Editing a nanobody against a DUF3795 domain-containing protein

The target is a DUF3795 domain-containing protein from Methanobacteriaceae.

Target sequence: MKMPEKIDNMMFAPCGMNCKLCIKHISKSNPCPGCLIDSPNKTKNALKCKIKKCLETKRVKYCGRCSEFPCKLMKKQDKNYKKRYNYSTLDNAKRITYTGINRIMLEDKLNWECPSCGGIISIQERVCSDCGLNKED

Starting design, a nanobody numbered sequentially from its first residue: QVQLVESGGGLVQVGGSLRLSCVVSGSIPSRYLLGWYRQAPGKRREMVADINSLGETFYAGSVKGRFTISRDNAKKTSYLQMNNVKPEDTGVYYCRLLTFHSYWGQGTQVTVSS

Everything said here about structure and binding comes from computer prediction, and none of it has been measured.

Round 1 makes two edits to the starting design: glutamine in place of Asp50, in CDR2, and glutamine in place of Phe100, in CDR3. Asp50 forms a salt bridge with the target's Arg103. Phe100 lies against the target's Glu113, Pro115, Ile121 and Lys135, and its backbone hydrogen-bonds to Lys135. Following these edits, the target is predicted to be bound worse than by the starting design, which remains the best design so far. The variant's model is too uncertain to show new contacts. A likely reason is that glutamine is neutral, so it cannot replace the charge of Asp50, and it has no aromatic ring to replace that of Phe100.

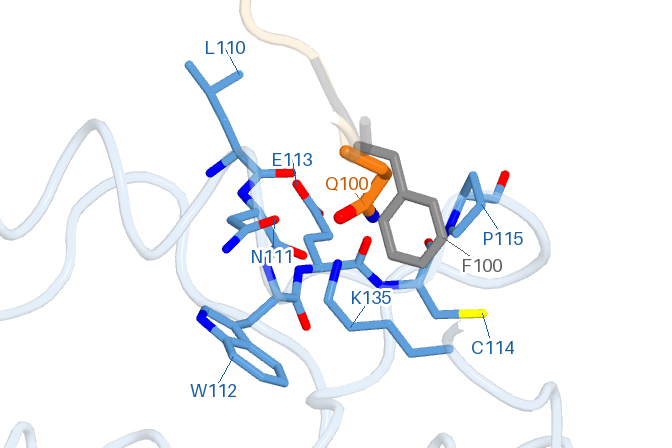
Glutamine in place of Phe100, laid onto the earlier design's pose, with the old side chain gray, the new one orange and target residues, among them Glu113, Pro115 and Lys135, blue. Dashes in these pictures mark polar contacts in a single prediction; the text follows the consensus of the predictions, so the two can differ.

Round 2 edits three positions: tryptophan in place of Arg31 and phenylalanine in place of Tyr32, both in CDR1, and serine in place of Phe100. Arg31 pairs with the target's Glu5 but sits near the like-charged Lys109. Tyr32 only grazes Leu110. Phe100 has the contacts described above. Modelled in complex with the target, this variant is seemingly a weaker binder, and the best design so far stands. Its contacts cannot be read with confidence. Serine is small and polar, so it probably covers much less of the surface under Phe100, though the other two edits may share the blame.

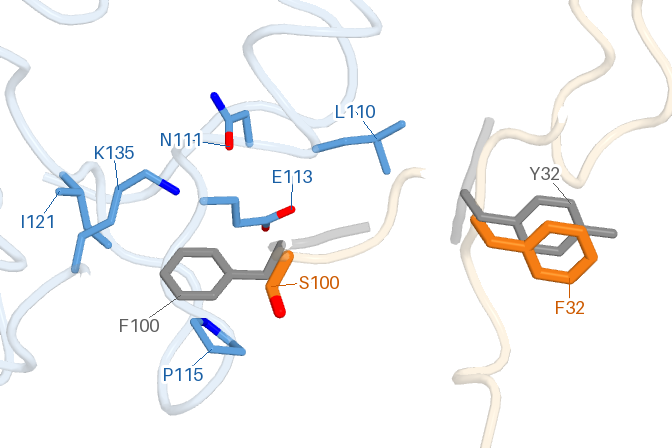
Serine in place of Phe100 and phenylalanine in place of Tyr32, laid onto the earlier design's pose, near the target's Leu110, Pro115 and Ile121.

Round 3 puts methionine in place of Phe58, in CDR2, and valine in place of Phe100. Phe58 rests on the target's Arg103 and Leu106. With both edits made, binding is likely to be poorer, and the best design so far is kept. Again the model gives no dependable view of the new side chains. Valine is nonpolar, like phenylalanine, so polarity alone would not explain a loss at position 100. Its smaller size and missing ring might.

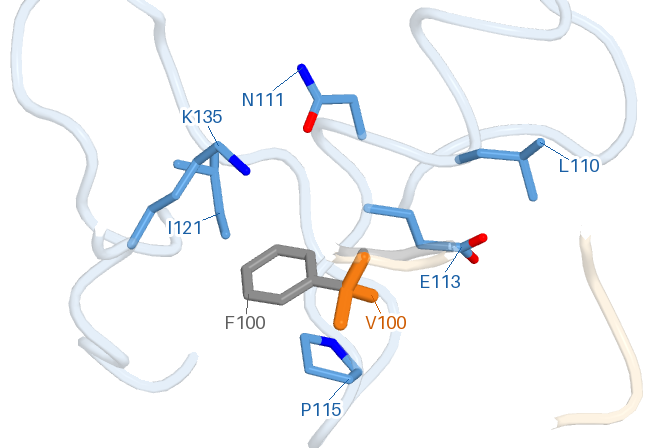
Valine in place of Phe100, laid onto the earlier design's pose, near the target's Glu113, Pro115, Ile121 and Lys135.

Round 4 leaves Phe100 alone and makes three edits: methionine in place of Tyr32, glutamine in place of Asn52, in CDR2, and proline in place of Thr99, in CDR3. All three old residues have only slight contact with the target: Tyr32 with Leu110, Asn52 with Leu106, and Thr99 with Leu110 and Asn111. Following these edits, the target is predicted to be bound worse than by the best design so far, which is unchanged. The new contacts are unclear, and the slight old ones do not explain the loss.

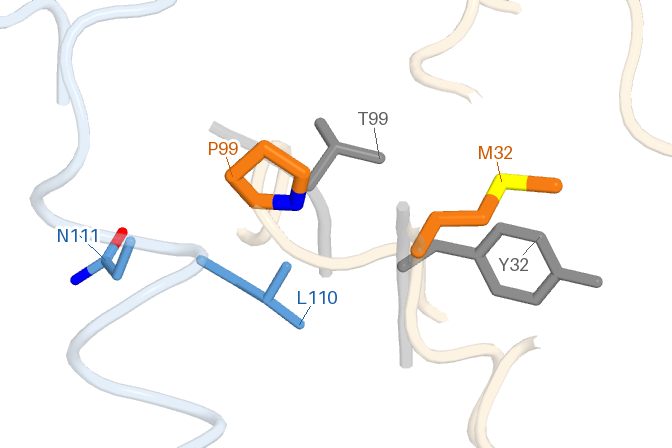
Proline in place of Thr99 and methionine in place of Tyr32, near the target's Leu110 and Asn111.

Round 5 returns to two positions already edited, with tryptophan in place of Phe58 and asparagine in place of Phe100. The old residues touch Arg103 and Leu106 in the first case, and the Glu113, Pro115, Ile121 and Lys135 surface in the second. The variant, as modelled on the target, is seemingly a weaker binder, so the best design so far stays. No contacts can be trusted here either. Asparagine is polar and has no ring, which probably suits the site of Phe100 poorly. Tryptophan's larger bulk at position 58 may also matter.

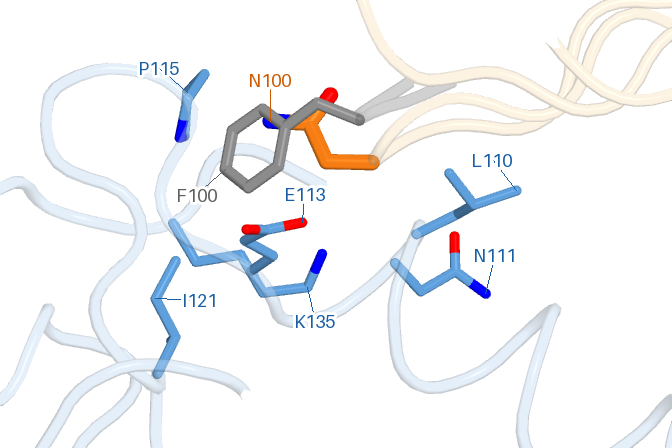
Asparagine in place of Phe100, near the target's Glu113, Pro115, Ile121 and Lys135.

Round 6 makes lysine in place of Arg31 and tyrosine in place of Phe58. Arg31 has its salt bridge with Glu5, and Phe58 its contact with Arg103 and Leu106. If these edits are made, binding to the target is likely to be better, and this variant becomes the best design so far. Curiously, the modelled contacts do not show why. Lys31 is near Lys109 without pairing with Glu5, and Tyr58 touches Arg103 but not Leu106. Nearby, the binder's Arg44 gives up a salt bridge with Asp91 and rests on Tyr98. The two edits arrive together, so neither can claim the gain.

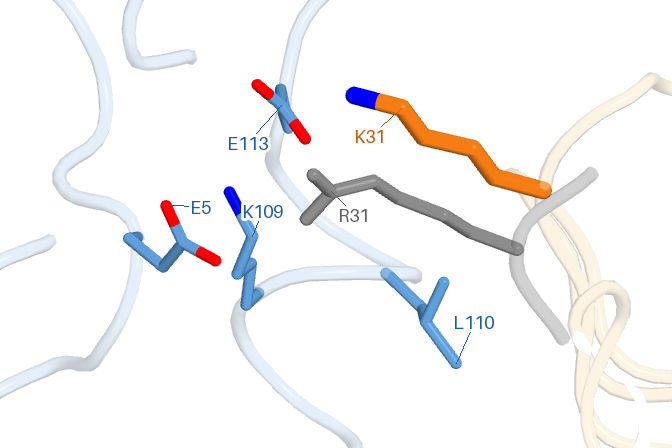
Lysine in place of Arg31, near the target's Glu5, Lys109, Leu110 and Glu113.

Round 7 builds on that design with tyrosine in place of Asn52 and glycine in place of His101, in CDR3. Asn52 has no steady contact with the target, and His101 only skims Asn111, Lys135 and Asp137. Following these edits, the target is predicted to be bound better than by the best design so far, and the variant takes over that place. Tyr52 now lies on Leu106 and Leu110, while the backbone of Gly101 hydrogen-bonds to Asn111. Lys31 also pairs with Glu5, though the backbone bond from Phe100 to Lys135 is gone. The broad ring of Tyr52 probably helps by covering the two leucines.

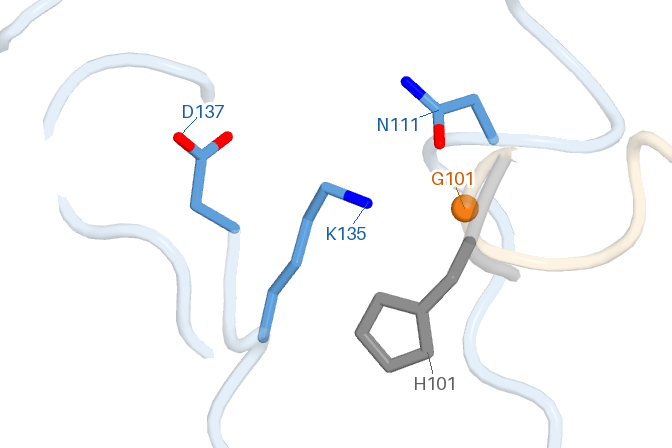
Glycine in place of His101, near the target's Asn111, Lys135 and Asp137.

Round 8 places tryptophan in place of Tyr32 and glutamate in place of Asp50. Tyr32 still has only a light touch on Leu110. Asp50 pairs with Arg103, with the like-charged Glu107 close by. In its modelled complex, this variant is seemingly a weaker binder, and it is not carried forward. Glu50 keeps the salt bridge, and Trp32 touches Leu110 no more firmly than before. However, the binder's Leu33 loses Glu107 and Leu110, and Met47 loses Arg103. Glutamate's extra length may disturb this packing, but Trp32 could equally be responsible.

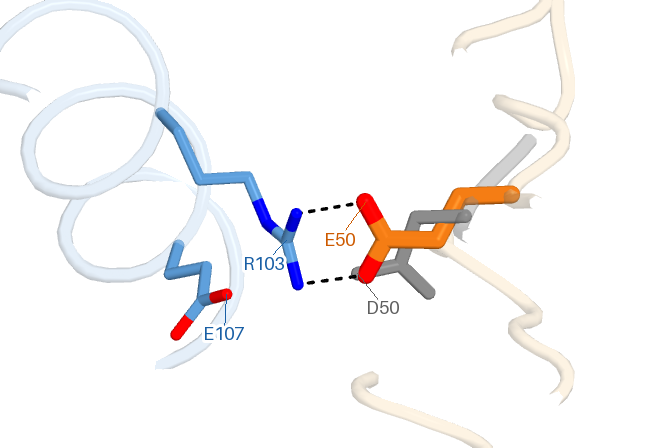
Glutamate in place of Asp50, near the target's Arg103 and Glu107.

Round 9 tries lysine in place of Asp50 and threonine in place of Tyr58. Asp50 is paired with Arg103, and Tyr58 now covers both Arg103 and Leu106. With these edits, binding is likely to be far poorer, and the best design so far is retained. The binder settles in a different pose. Lys50 pairs with Glu5 and Glu113 but sits near Lys109, and Thr58 makes only marginal contact with Glu5. A positive lysine cannot pair with Arg103 as aspartate does, which probably helps to dislodge the original pose.

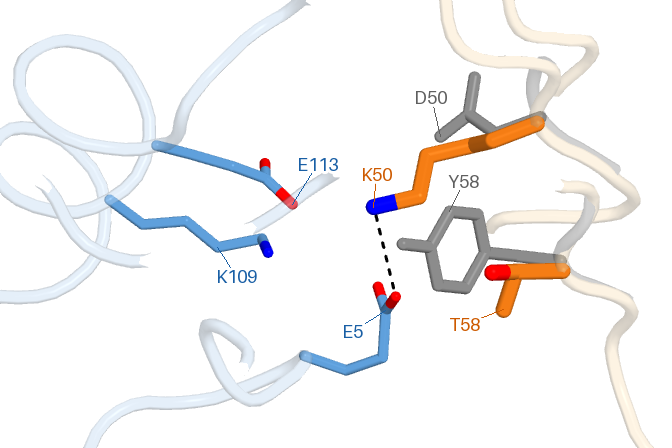
Lysine in place of Asp50 and threonine in place of Tyr58, with the old binder laid onto the new pose, near the target's Glu5, Lys109 and Glu113.

Round 10 puts phenylalanine in place of Leu33, in CDR1, and arginine in place of Tyr52. Leu33 nestles against Leu106, Glu107 and Leu110, and Tyr52 covers Leu106 and Leu110. Following these edits, the target is predicted to be bound far worse than by the best design so far, which stays in place. Phe33 keeps all of Leu33's contacts and adds Arg103. Arg52 loses the leucines and comes close to Arg103, and Lys31 no longer pairs with Glu5. Repulsion between the two arginines is a plausible cause, although Phe33 is not cleared.

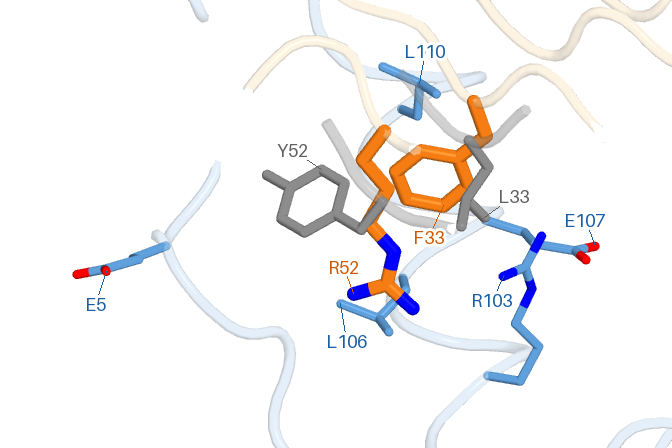
Phenylalanine in place of Leu33 and arginine in place of Tyr52, near the target's Arg103, Leu106, Glu107 and Leu110.

Round 11 makes three edits: isoleucine in place of Thr57, in CDR2, histidine in place of Gly101, which restores the starting residue, and alanine in place of Ser102, in CDR3. Only Gly101 has a steady contact, its backbone hydrogen bond to Asn111. Modelled with the target, the variant is seemingly a stronger binder and becomes the best design so far. Yet none of the three new residues holds a steady contact, and Tyr52 lets go of Leu110. Tyr58 does gain Asn102, but the contacts do not really explain the improvement.

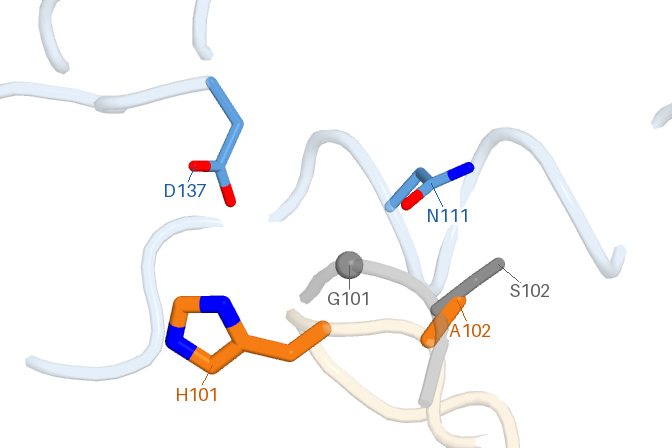
Histidine in place of Gly101 and alanine in place of Ser102, near the target's Asn111 and Asp137.

Round 12 sets asparagine in place of Tyr52 and tyrosine in place of Arg96, in CDR3. Tyr52 rests on Leu106. Arg96 forms a salt bridge with Glu107, despite being close to Arg103. If both edits are made, binding is likely to be far poorer, and the best design so far remains. The variant's pose is too doubtful to interpret. Tyrosine lacks the positive charge that pairs with Glu107, and asparagine is smaller than the ring it replaces, so either edit could be costly.

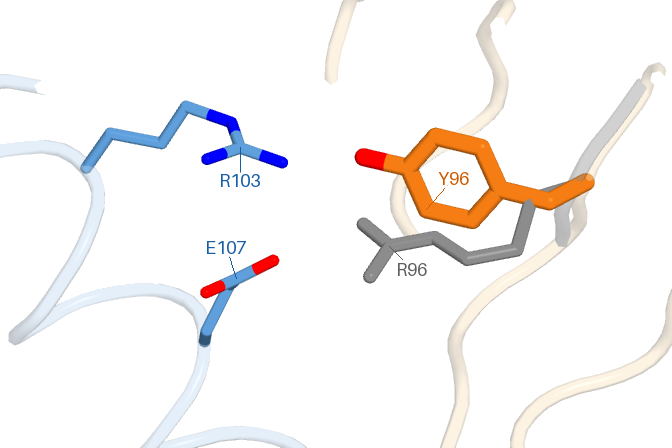
Tyrosine in place of Arg96, laid onto the earlier design's pose, near the target's Arg103 and Glu107.

Round 13 pairs threonine in place of Tyr52 with phenylalanine in place of Tyr58. Tyr52 sits on Leu106, and Tyr58 on Asn102, Arg103 and Leu106. Following these edits, the target is predicted to be bound far worse than by the best design so far, which is kept. Thr52 still reaches Leu106, and Phe58 retains every contact of Tyr58, but the binder's Tyr37 loses a hydrogen bond to Glu107. Threonine's smaller size may be part of the reason. The contact changes look modest beside so large a predicted loss.

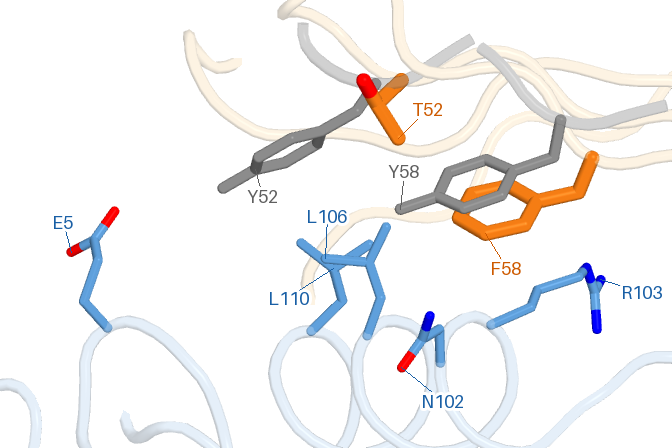
Phenylalanine in place of Tyr58 and threonine in place of Tyr52, near the target's Asn102, Arg103, Leu106 and Leu110.

Round 14 has serine in place of Tyr58 and lysine in place of His101. Tyr58 covers Asn102, Arg103 and Leu106, whereas His101 has no steady contact. The resulting complex, as modelled, is seemingly that of a weaker binder, and the best design so far holds. Ser58 keeps only a faint touch on Arg103, and Lys101 one on Asn111. Tyr37 and Met47 also lose their contacts with Arg103. Serine is probably too small to cover what tyrosine covers.

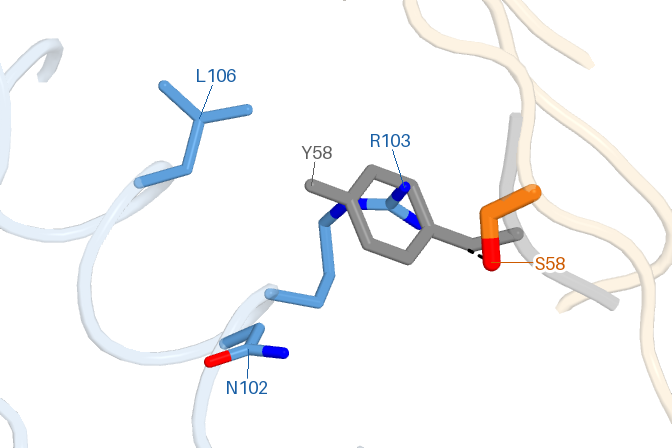
Serine in place of Tyr58, near the target's Asn102, Arg103 and Leu106.

Round 15 combines phenylalanine in place of Leu54, in CDR2, threonine in place of Tyr58 and glycine in place of Arg96. Leu54 merely brushes Glu5, Tyr58 covers the Asn102, Arg103 and Leu106 patch, and Arg96 pairs with Glu107. With all three edits, binding is likely to be far poorer, and the best design so far is unchanged. The model does not place the new residues reliably. Glycine has no side chain to pair with Glu107, and threonine is much smaller than tyrosine, so the loss may have more than one source.

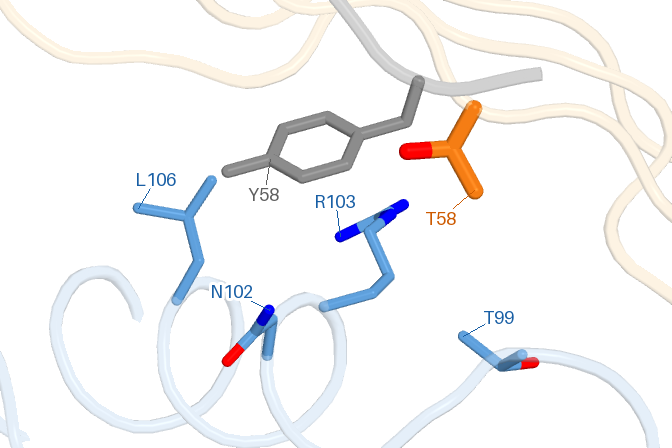
Threonine in place of Tyr58, near the target's Thr99, Asn102, Arg103 and Leu106.

Round 16 tests threonine in place of Tyr52 again, now with serine in place of Ala102. Tyr52 rests on Leu106, and Ala102 has no steady contact. Following these edits, the target is predicted to be bound far worse than by the best design so far, which is not replaced. Thr52 has only weak contact with Arg103 and Leu106, Ser102 has none that lasts, and Tyr37 loses its hydrogen bonds to Arg103 and Glu107. The loss of Tyr52's large ring is the likelier cause, since position 102 is away from any steady contact both before and after.

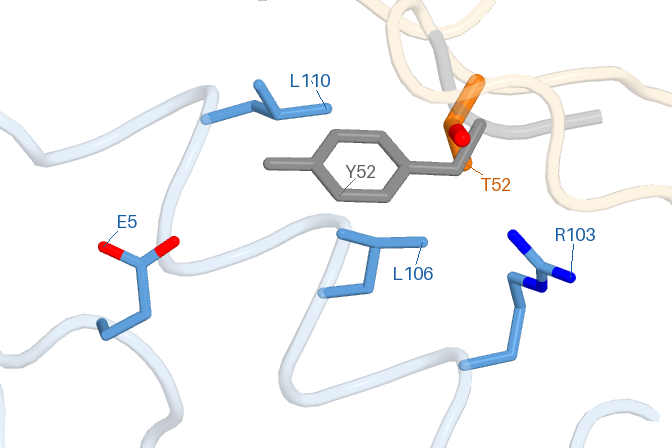
Threonine in place of Tyr52, near the target's Glu5, Arg103, Leu106 and Leu110.

The overall best is the design from round 11. It differs from the start by Lys31, Tyr52, Ile57, Tyr58 and Ala102, and is predicted to bind far better, through an interface modelled with moderate confidence.

Final design: QVQLVESGGGLVQVGGSLRLSCVVSGSIPSKYLLGWYRQAPGKRREMVADIYSLGEIYYAGSVKGRFTISRDNAKKTSYLQMNNVKPEDTGVYYCRLLTFHAYWGQGTQVTVSS

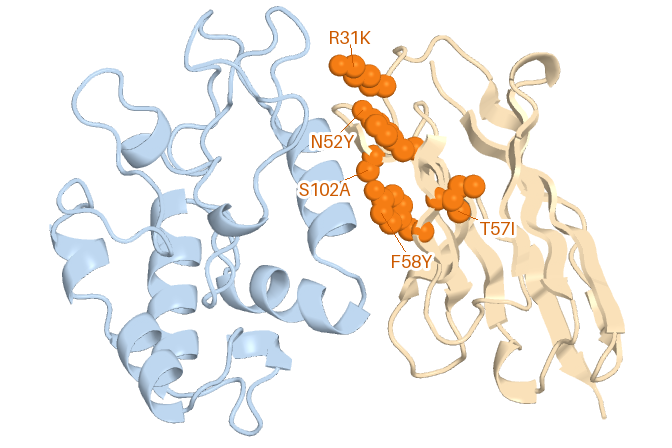
The whole final complex, with the target pale blue, the binder pale orange and the side chains that differ from the start shown as orange spheres.

What the predictions favor is a binder that covers the target's helix around Arg103, Leu106, Glu107 and Leu110 and also reaches the loops near Pro115 and Lys135. At position 100 they favor phenylalanine: glutamine, serine, valine and asparagine all do worse, though always alongside other edits. At position 52 they favor tyrosine over Leu106. Arginine, asparagine and threonine there all come with large predicted losses, again in company.

Position 58 seems to want a large aromatic residue. Serine and threonine accompany losses, while the choice between tyrosine and phenylalanine is never tested alone. Charge matters too. Aspartate at 50 suits Arg103, and arginine at 96 suits Glu107. Glutamate at 50 keeps its salt bridge and still falls short, so a matching charge may not be enough. Leucine at 33 fits the helix well, and the one larger replacement fares badly, but beside Arg52.

The edits to avoid, then, are small or polar residues at 52, 58 and 100, positive charge facing Arg103 from 50 or 52, and loss of the positive charge at 96. The gains that come with Lys31, Ile57 and Ala102 are less well understood, because each arrives with other edits and the contacts do not account for them.